The target is a GNAT family N-acetyltransferase from Actinomycetes: MVPVRPVAARRRQRGGKPYYRVAHPRSSCQASGVTGAHESEIVLTPLDEPALHRLLEAAVADADPREVMPPVDGPPGWTRARREAFLALHRRRSLDPDTAIETTWVVEVGGRAAGAARLRPVHSTSSVAVEAGVWLCRSVRGRGIGKRVTEVPLEAARDGGAARFIASTTVADTAGRRLLSGAGADLDVRGEDVDASLEL

The starting design is an 87-residue minibinder: MRERDWEPTPIFLTAADSSREALLARLARLARRILRLLRRYGAPRAQVWVLTPDGSARRVFVERTDDGDALRVYLSPNRYVEIPVPR

This is the structural model for those sequences.
């Protein structure tokens, strides 16, 4: 029997480096001679309350609420109701320990919040499948960036021991579909929606 | 920033049921693998999603001890157990 112990002393010993790397360190970053966004660093940072506010600011500036949250009644755009619902959504699904159902990262491009990635575990027979979601702000959507951001949740699912990776995307998401197809996923196209399933 | 704000990537496992005993038994069997993953990520802590056959899921936080020889499992924000992992 392992004794249960209180958590009283943890806070006094936590100093030093304040963040985790999401991607494994590799050889040094390569300068390709390409200008602009091709050289921007992509980092996935675990969601917390400050990061959630940065994510909302990015979404308000550079995303359509219909693409990044469930529908909320009202006129078009980022109404107060949609901003409040966006915060509440992520707090309930990812931050609050009593209600959380998924892990969320903020996607940072060039040091700025630019999207989110999510993994929601589900039971599949005797194993765990994960349902993934990724969205990016409009200005950072493009070839290569979407691919790299999709690769991180896929690698996290593998490293974390999930048996299957499930993603929903759209026919218009060419980069995501190519990544998932290239990784061996079965794609099921239904209208504008694409469901992908991949054994890990 | 709170220490929890820097949690690493998730780990996924199943347990036979939602009891504490089933959770700890499963974590004990996987503790060496979990510690290896924590070292690979360079992180002291992970979130572990534990799923049961009834479809329920819960998130449990685990931490490598400073000595590196045990997995600390948080049962609540204020309570933990340690699972020793012989080298």

The binder's strands lie against target strands carrying Thr103, Pro121 and Val128, while its helix meets target Asp159. Every structure and binding effect described here, however plausible, is only a prediction. Each step mutates the parent sequence, the best binder so far, and is compared with it.

## Step 1: Positions 33 and 47

What happens with Arg33→Glu and Gln47→Leu? The variant is predicted to bind far worse, with no reliable placement on the target. Helical Arg33 has no stable contact, but Gln47, on the second strand, hydrogen-bonds to target Thr103. Leucine cannot do that, although the charge reversal may also matter.

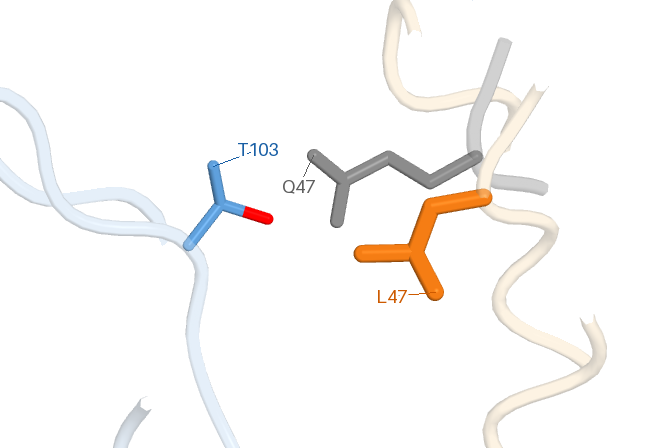
Gln47→Leu beside target Thr103, with the old side chain gray, the new one orange and target residues blue. In every panel, a dashed line is a polar contact in that particular model; the text counts only contacts that most of the models share.

## Step 2: Two loop tyrosines

How do Ala43→Tyr and Asn78→Tyr fare? Predicted binding is worse. Asn78 only grazes target Val7, and neither tyrosine finds a lasting partner. The binder shifts, but the contacts offer no clear explanation.

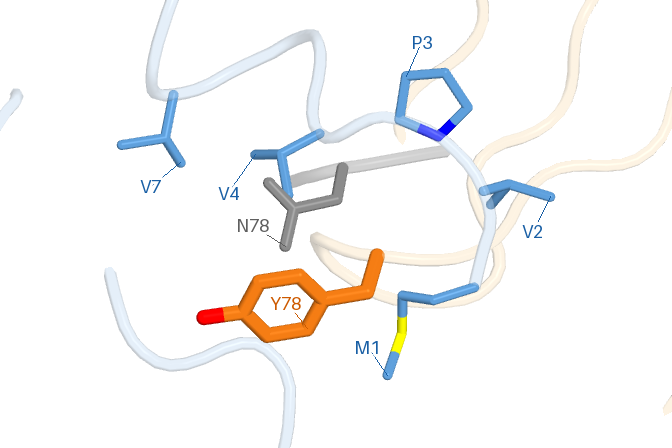
Asn78→Tyr near target Met1 to Val4 and Val7.

## Step 3: The second strand

What about the conservative pair Gln47→Asn and Leu51→Ile? It is predicted to bind worse. The shorter asparagine loses the hydrogen bond to target Thr103. Isoleucine keeps target Pro121, His123 and Val128 but misses Val122, suggesting that reach and shape matter even among similar residues.

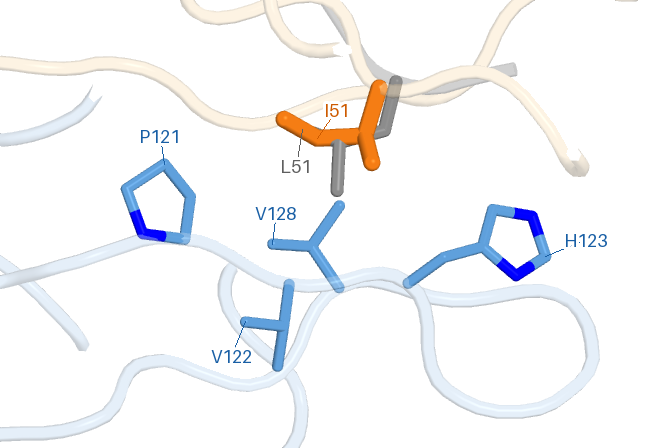
Leu51→Ile with target Pro121, Val122, His123 and Val128.

## Step 4: Positions 12 and 78

Do Phe12→Met and Asn78→Val help? Binding is predicted to be far worse, and no dependable complex emerges. Phe12, on the first strand, nestles among target Leu119, Pro121, Val128, Val130, Gly160 and Ala162, with a backbone hydrogen bond to Gly160. Flexible methionine probably fills this hydrophobic patch less well, though its effect is not separated from Val78's.

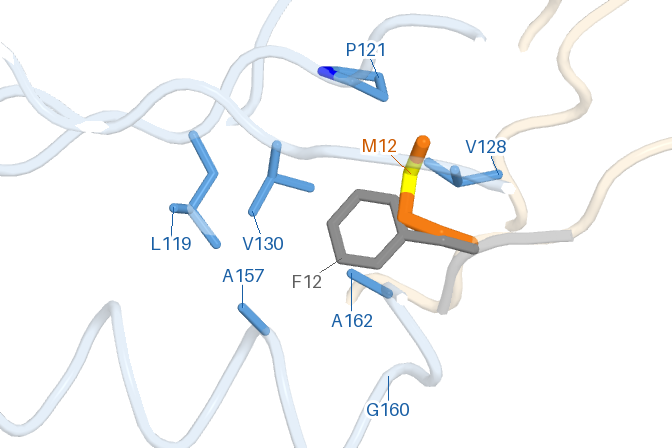
Phe12→Met, overlaid on the parent's pose, with target residues including Leu119, Val130 and Gly160.

## Step 5: Positions 13 and 51

Where do Leu13→Ile and Leu51→Ser lead? They give worse predicted binding. Either residue at position 13 just brushes target Val128. Small, polar Ser51 retains only target His123, and binder Trp49 loses its hydrogen bond to target Thr103 as the pose moves. Lost hydrophobic cover is a likely cause.

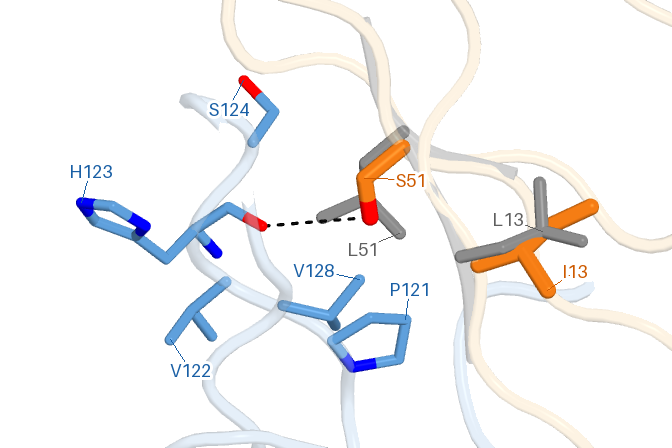
Leu51→Ser and Leu13→Ile near target Pro121 to Ser124 and Val128.

## Step 6: Three loop residues

What follows from Glu3→Ile, Pro10→Asn and Pro53→Arg? This design is predicted to bind worse, and its placement is uncertain. Glu3 and Pro53 hardly reach the target, whereas Pro10 rests against target Thr103 and Trp105. Replacing that rigid, nonpolar ring with an amide may be the main cost.

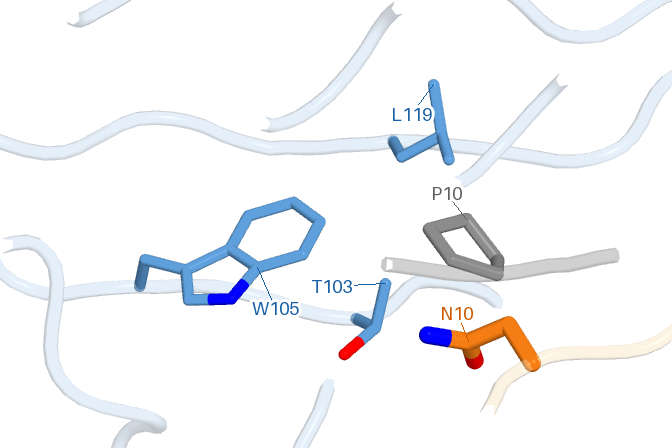
Pro10→Asn with target Thr103, Trp105 and Leu119.

## Step 7: Positions 3, 6 and 74

What do Glu3→Asn, Trp6→Glu and Tyr74→Trp do? Predicted binding is about the same, and the parent stays. Gone are Glu3's faint contact with target Arg11, Trp6's with target Tyr19, and Tyr74's with target Val7 and Arg10, including a hydrogen bond. These interactions with the target's N-terminal stretch appear dispensable.

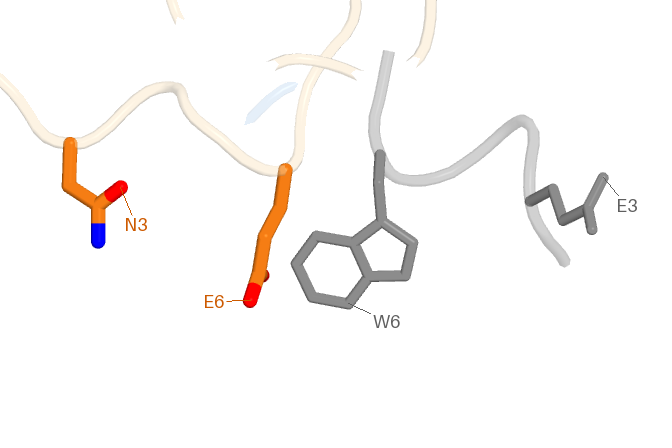
Trp6→Glu and Glu3→Asn, with the old binder overlaid on the new pose and no target residue near enough to draw.

## Step 8: Positions 51 and 74

How does the binder take Leu51→Tyr with Tyr74→Gln? It is predicted to bind far worse, without a trustworthy pose. Since Tyr74's contacts seemed dispensable in step 7, suspicion falls on Tyr51, whose ring may fit poorly between target Pro121 and His123.

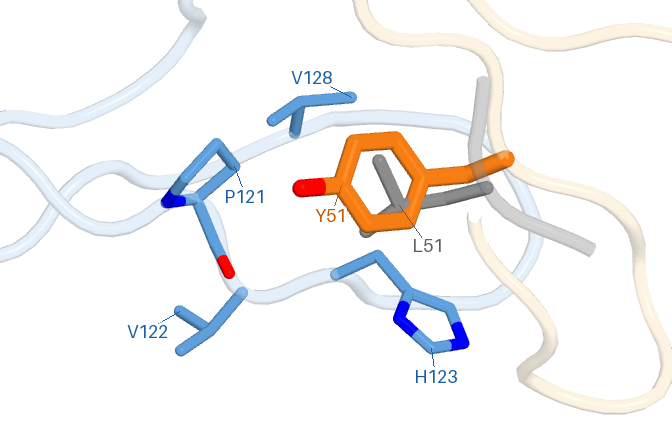
Leu51→Tyr with target Pro121, Val122, His123 and Val128.

## Step 9: Positions 8 and 11

What comes of Pro8→Ala and Ile11→Val? The pair is predicted to bind better and becomes the parent sequence. Loop position 8 has no stable contact either way, and strand position 11 still skims target Gly160. The binder repositions, perhaps helped by a freer loop, but these contacts do not explain the gain.

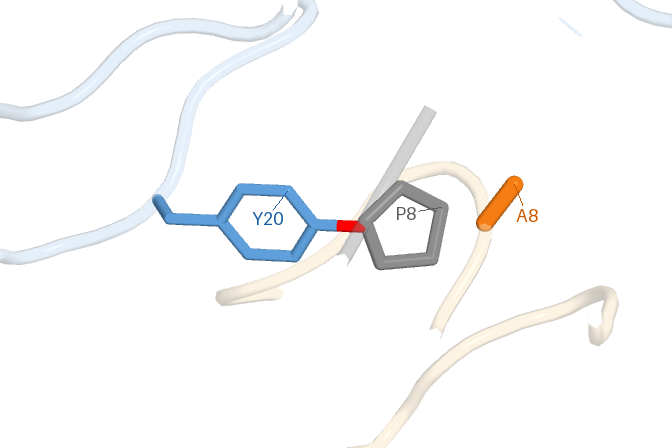
Pro8→Ala near target Tyr20.

## Step 10: Positions 6 and 14

And Trp6→Tyr with Thr14→Lys? Predicted binding is better, so both carry forward. Position 6 now lies clear of the target with either ring. Thr14, on the first strand, touches target Ser127; the longer lysine keeps that contact, adds Val128 and hydrogen-bonds to the Ser124 backbone. Its amine suits exposed carbonyls, plausibly explaining the gain, though binder Thr9 also picks up a hydrogen bond to target Ala156.

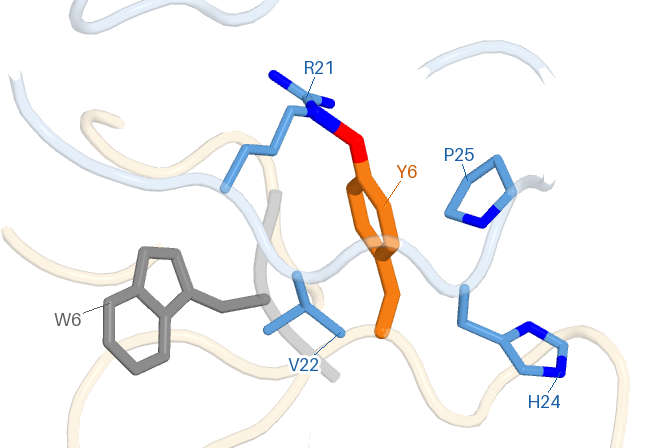
Trp6→Tyr, with the old binder overlaid on the new pose, near target Arg21, Val22, His24 and Pro25.

## Step 11: Two rings

What is the effect of Pro10→Leu and Trp49→Phe? The result is far worse predicted binding. Leu10 keeps target Thr103 but loses Trp105. Trp49, on the second strand, covers target Ala100, Ile101, Glu102 and Pro121 and hydrogen-bonds to Thr103. Phenylalanine, smaller and lacking the indole NH, gives up Ala100 and that bond. Binder Thr9 also leaves target Ala156 and Asp159.

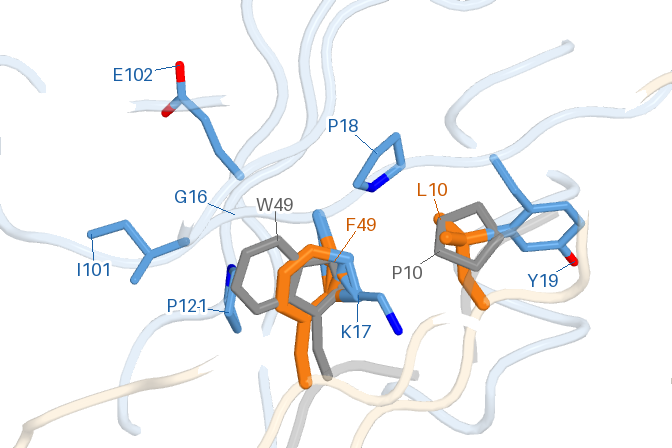
Trp49→Phe and Pro10→Leu with target residues including Tyr19, Ile101, Glu102 and Pro121.

## Step 12: The N-terminal loop

How do Arg2→Pro, Asp5→Gln and Thr9→Ala perform? Together they are predicted to bind better, giving a new parent sequence. Position 2 makes no stable contact. Neutral Gln5 removes a likely repulsion from target Asp48. Ala9 still touches target Ala156 but drops threonine's hydrogen bond and its contacts with Tyr20 and Asp159, while binder Leu37 settles against target Asp159. No single mutation can take the credit.

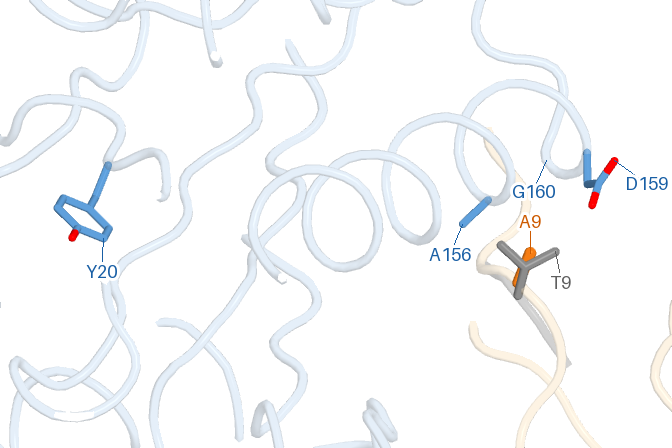
Thr9→Ala with target Tyr20, Ala156, Asp159 and Gly160.

## Step 13: Positions 10 and 14

What if Pro10→Ile accompanies Lys14→Asn? The variant is predicted to bind worse. Isoleucine preserves proline's partners. Lys14, however, now hydrogen-bonds to the backbone of target Ser124 and Ser127, whereas shorter asparagine bonds to Ser126 instead and loses the packing with Ser127 and Val128. Binder Phe12 also slips off target Leu119.

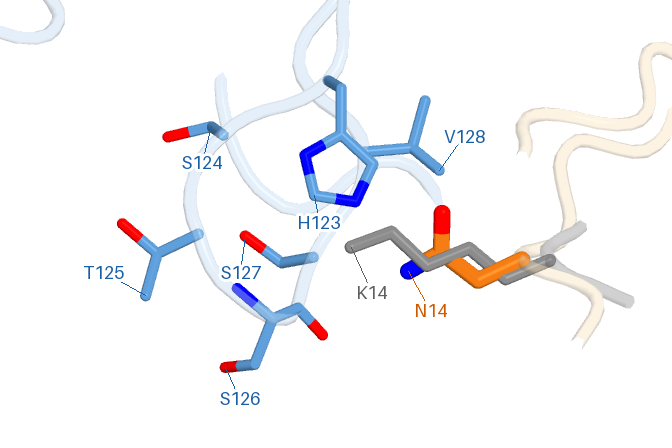
Lys14→Asn beside target His123 to Val128.

## Step 14: Positions 41 and 49

What does Tyr41→Lys bring alongside Trp49→Phe? Worse binding is predicted. Helical Tyr41 both leans on and hydrogen-bonds to target Asp159; lysine substitutes a salt bridge. Phe49 touches target Thr103 but again lacks the hydrogen bond and the Ala100 contact. The ion pair evidently does not offset the losses.

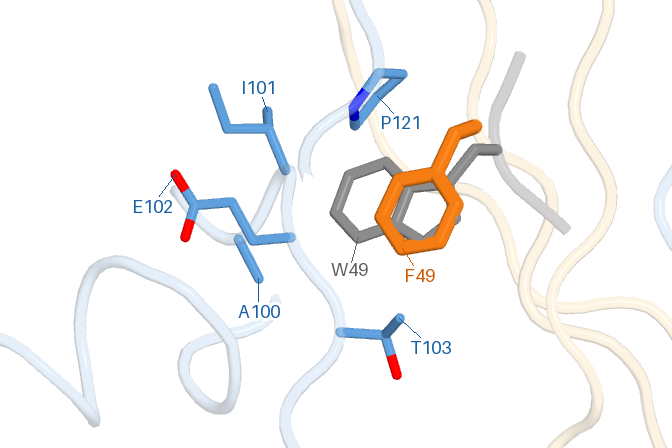
Trp49→Phe with target Ala100 to Thr103 and Pro121.

## Step 15: Strand residues 13 and 51

Are Leu13→Phe and Leu51→Gln an improvement? They are predicted to bind far worse. Phe13 merely grazes target Val128, as leucine does. Gln51 gains a hydrogen bond to the target's Val122 backbone but surrenders the packing with Pro121, His123 and Val128, apparently a poor exchange.

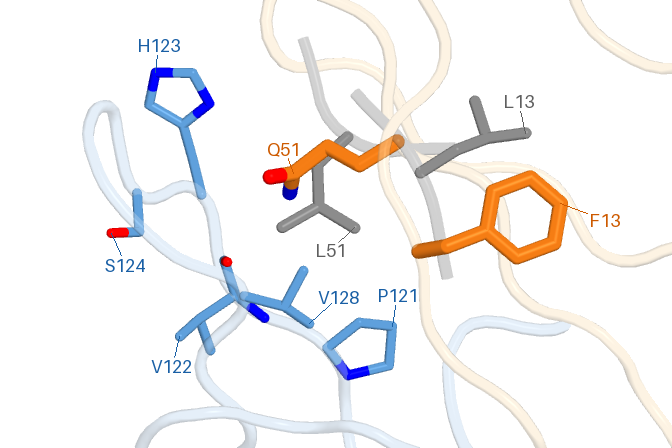
Leu51→Gln and Leu13→Phe near target Pro121 to Ser124 and Val128.

## Step 16: Two charges

How do Lys14→Glu and Leu51→Arg turn out? Predicted binding is far worse. Glutamate cannot donate hydrogen bonds to backbone carbonyls and only skims target Ser126 to Val128. Arg51 touches target Val122 and His123 but leaves Pro121 and Val128. Both charges seem mismatched to their surroundings.

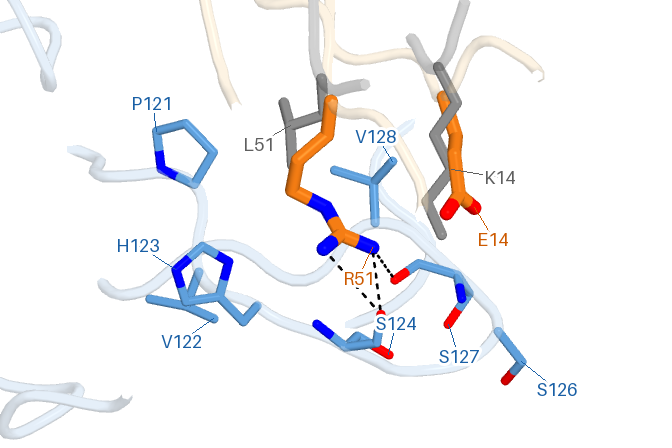
Leu51→Arg and Lys14→Glu with target Pro121 to Ser124 and Ser126 to Val128.

## What this target wants

The best design comes from step 12 and carries Arg2→Pro, Asp5→Gln, Trp6→Tyr, Pro8→Ala, Thr9→Ala, Ile11→Val and Thr14→Lys. It is predicted to bind far better than the start, with a confidently modelled interface: MPERQYEAAPVFLKAADSSREALLARLARLARRILRLLRRYGAPRAQVWVLTPDGSARRVFVERTDDGDALRVYLSPNRYVEIPVPR

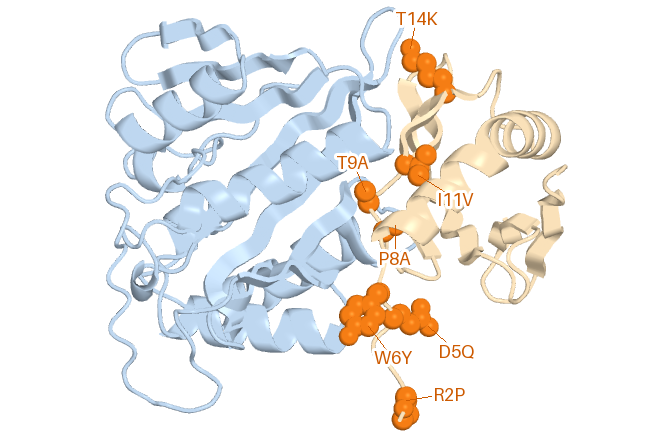
The final complex, with the target pale blue, the binder pale orange and side chains that differ from the start as orange spheres.

Mutations always came in groups, so preferences at single positions are inferences. The predictions favor a hydrophobic center: binder Phe12 in the patch around target Leu119 and Val130, Leu51 against target Pro121, His123 and Val128, and Pro10 against target Thr103 and Trp105.

Around it, they favor side chains that both pack and hydrogen-bond: binder Gln47 and Trp49 at target Thr103, Lys14 along the target's Ser124 to Ser127 loop, and Tyr41 at target Asp159. Binder Arg40 forms a salt bridge with that aspartate and Arg59 bonds to the target's Ser94 backbone, though neither was varied.

The predictions argue against polar, charged or aromatic replacements for binder Leu51, a shorter or acidic residue in place of Lys14, and losing the hydrogen bonds from Gln47 and Trp49. The binder's first nine residues appear more adaptable, with a neutral position 5 favored near target Asp48.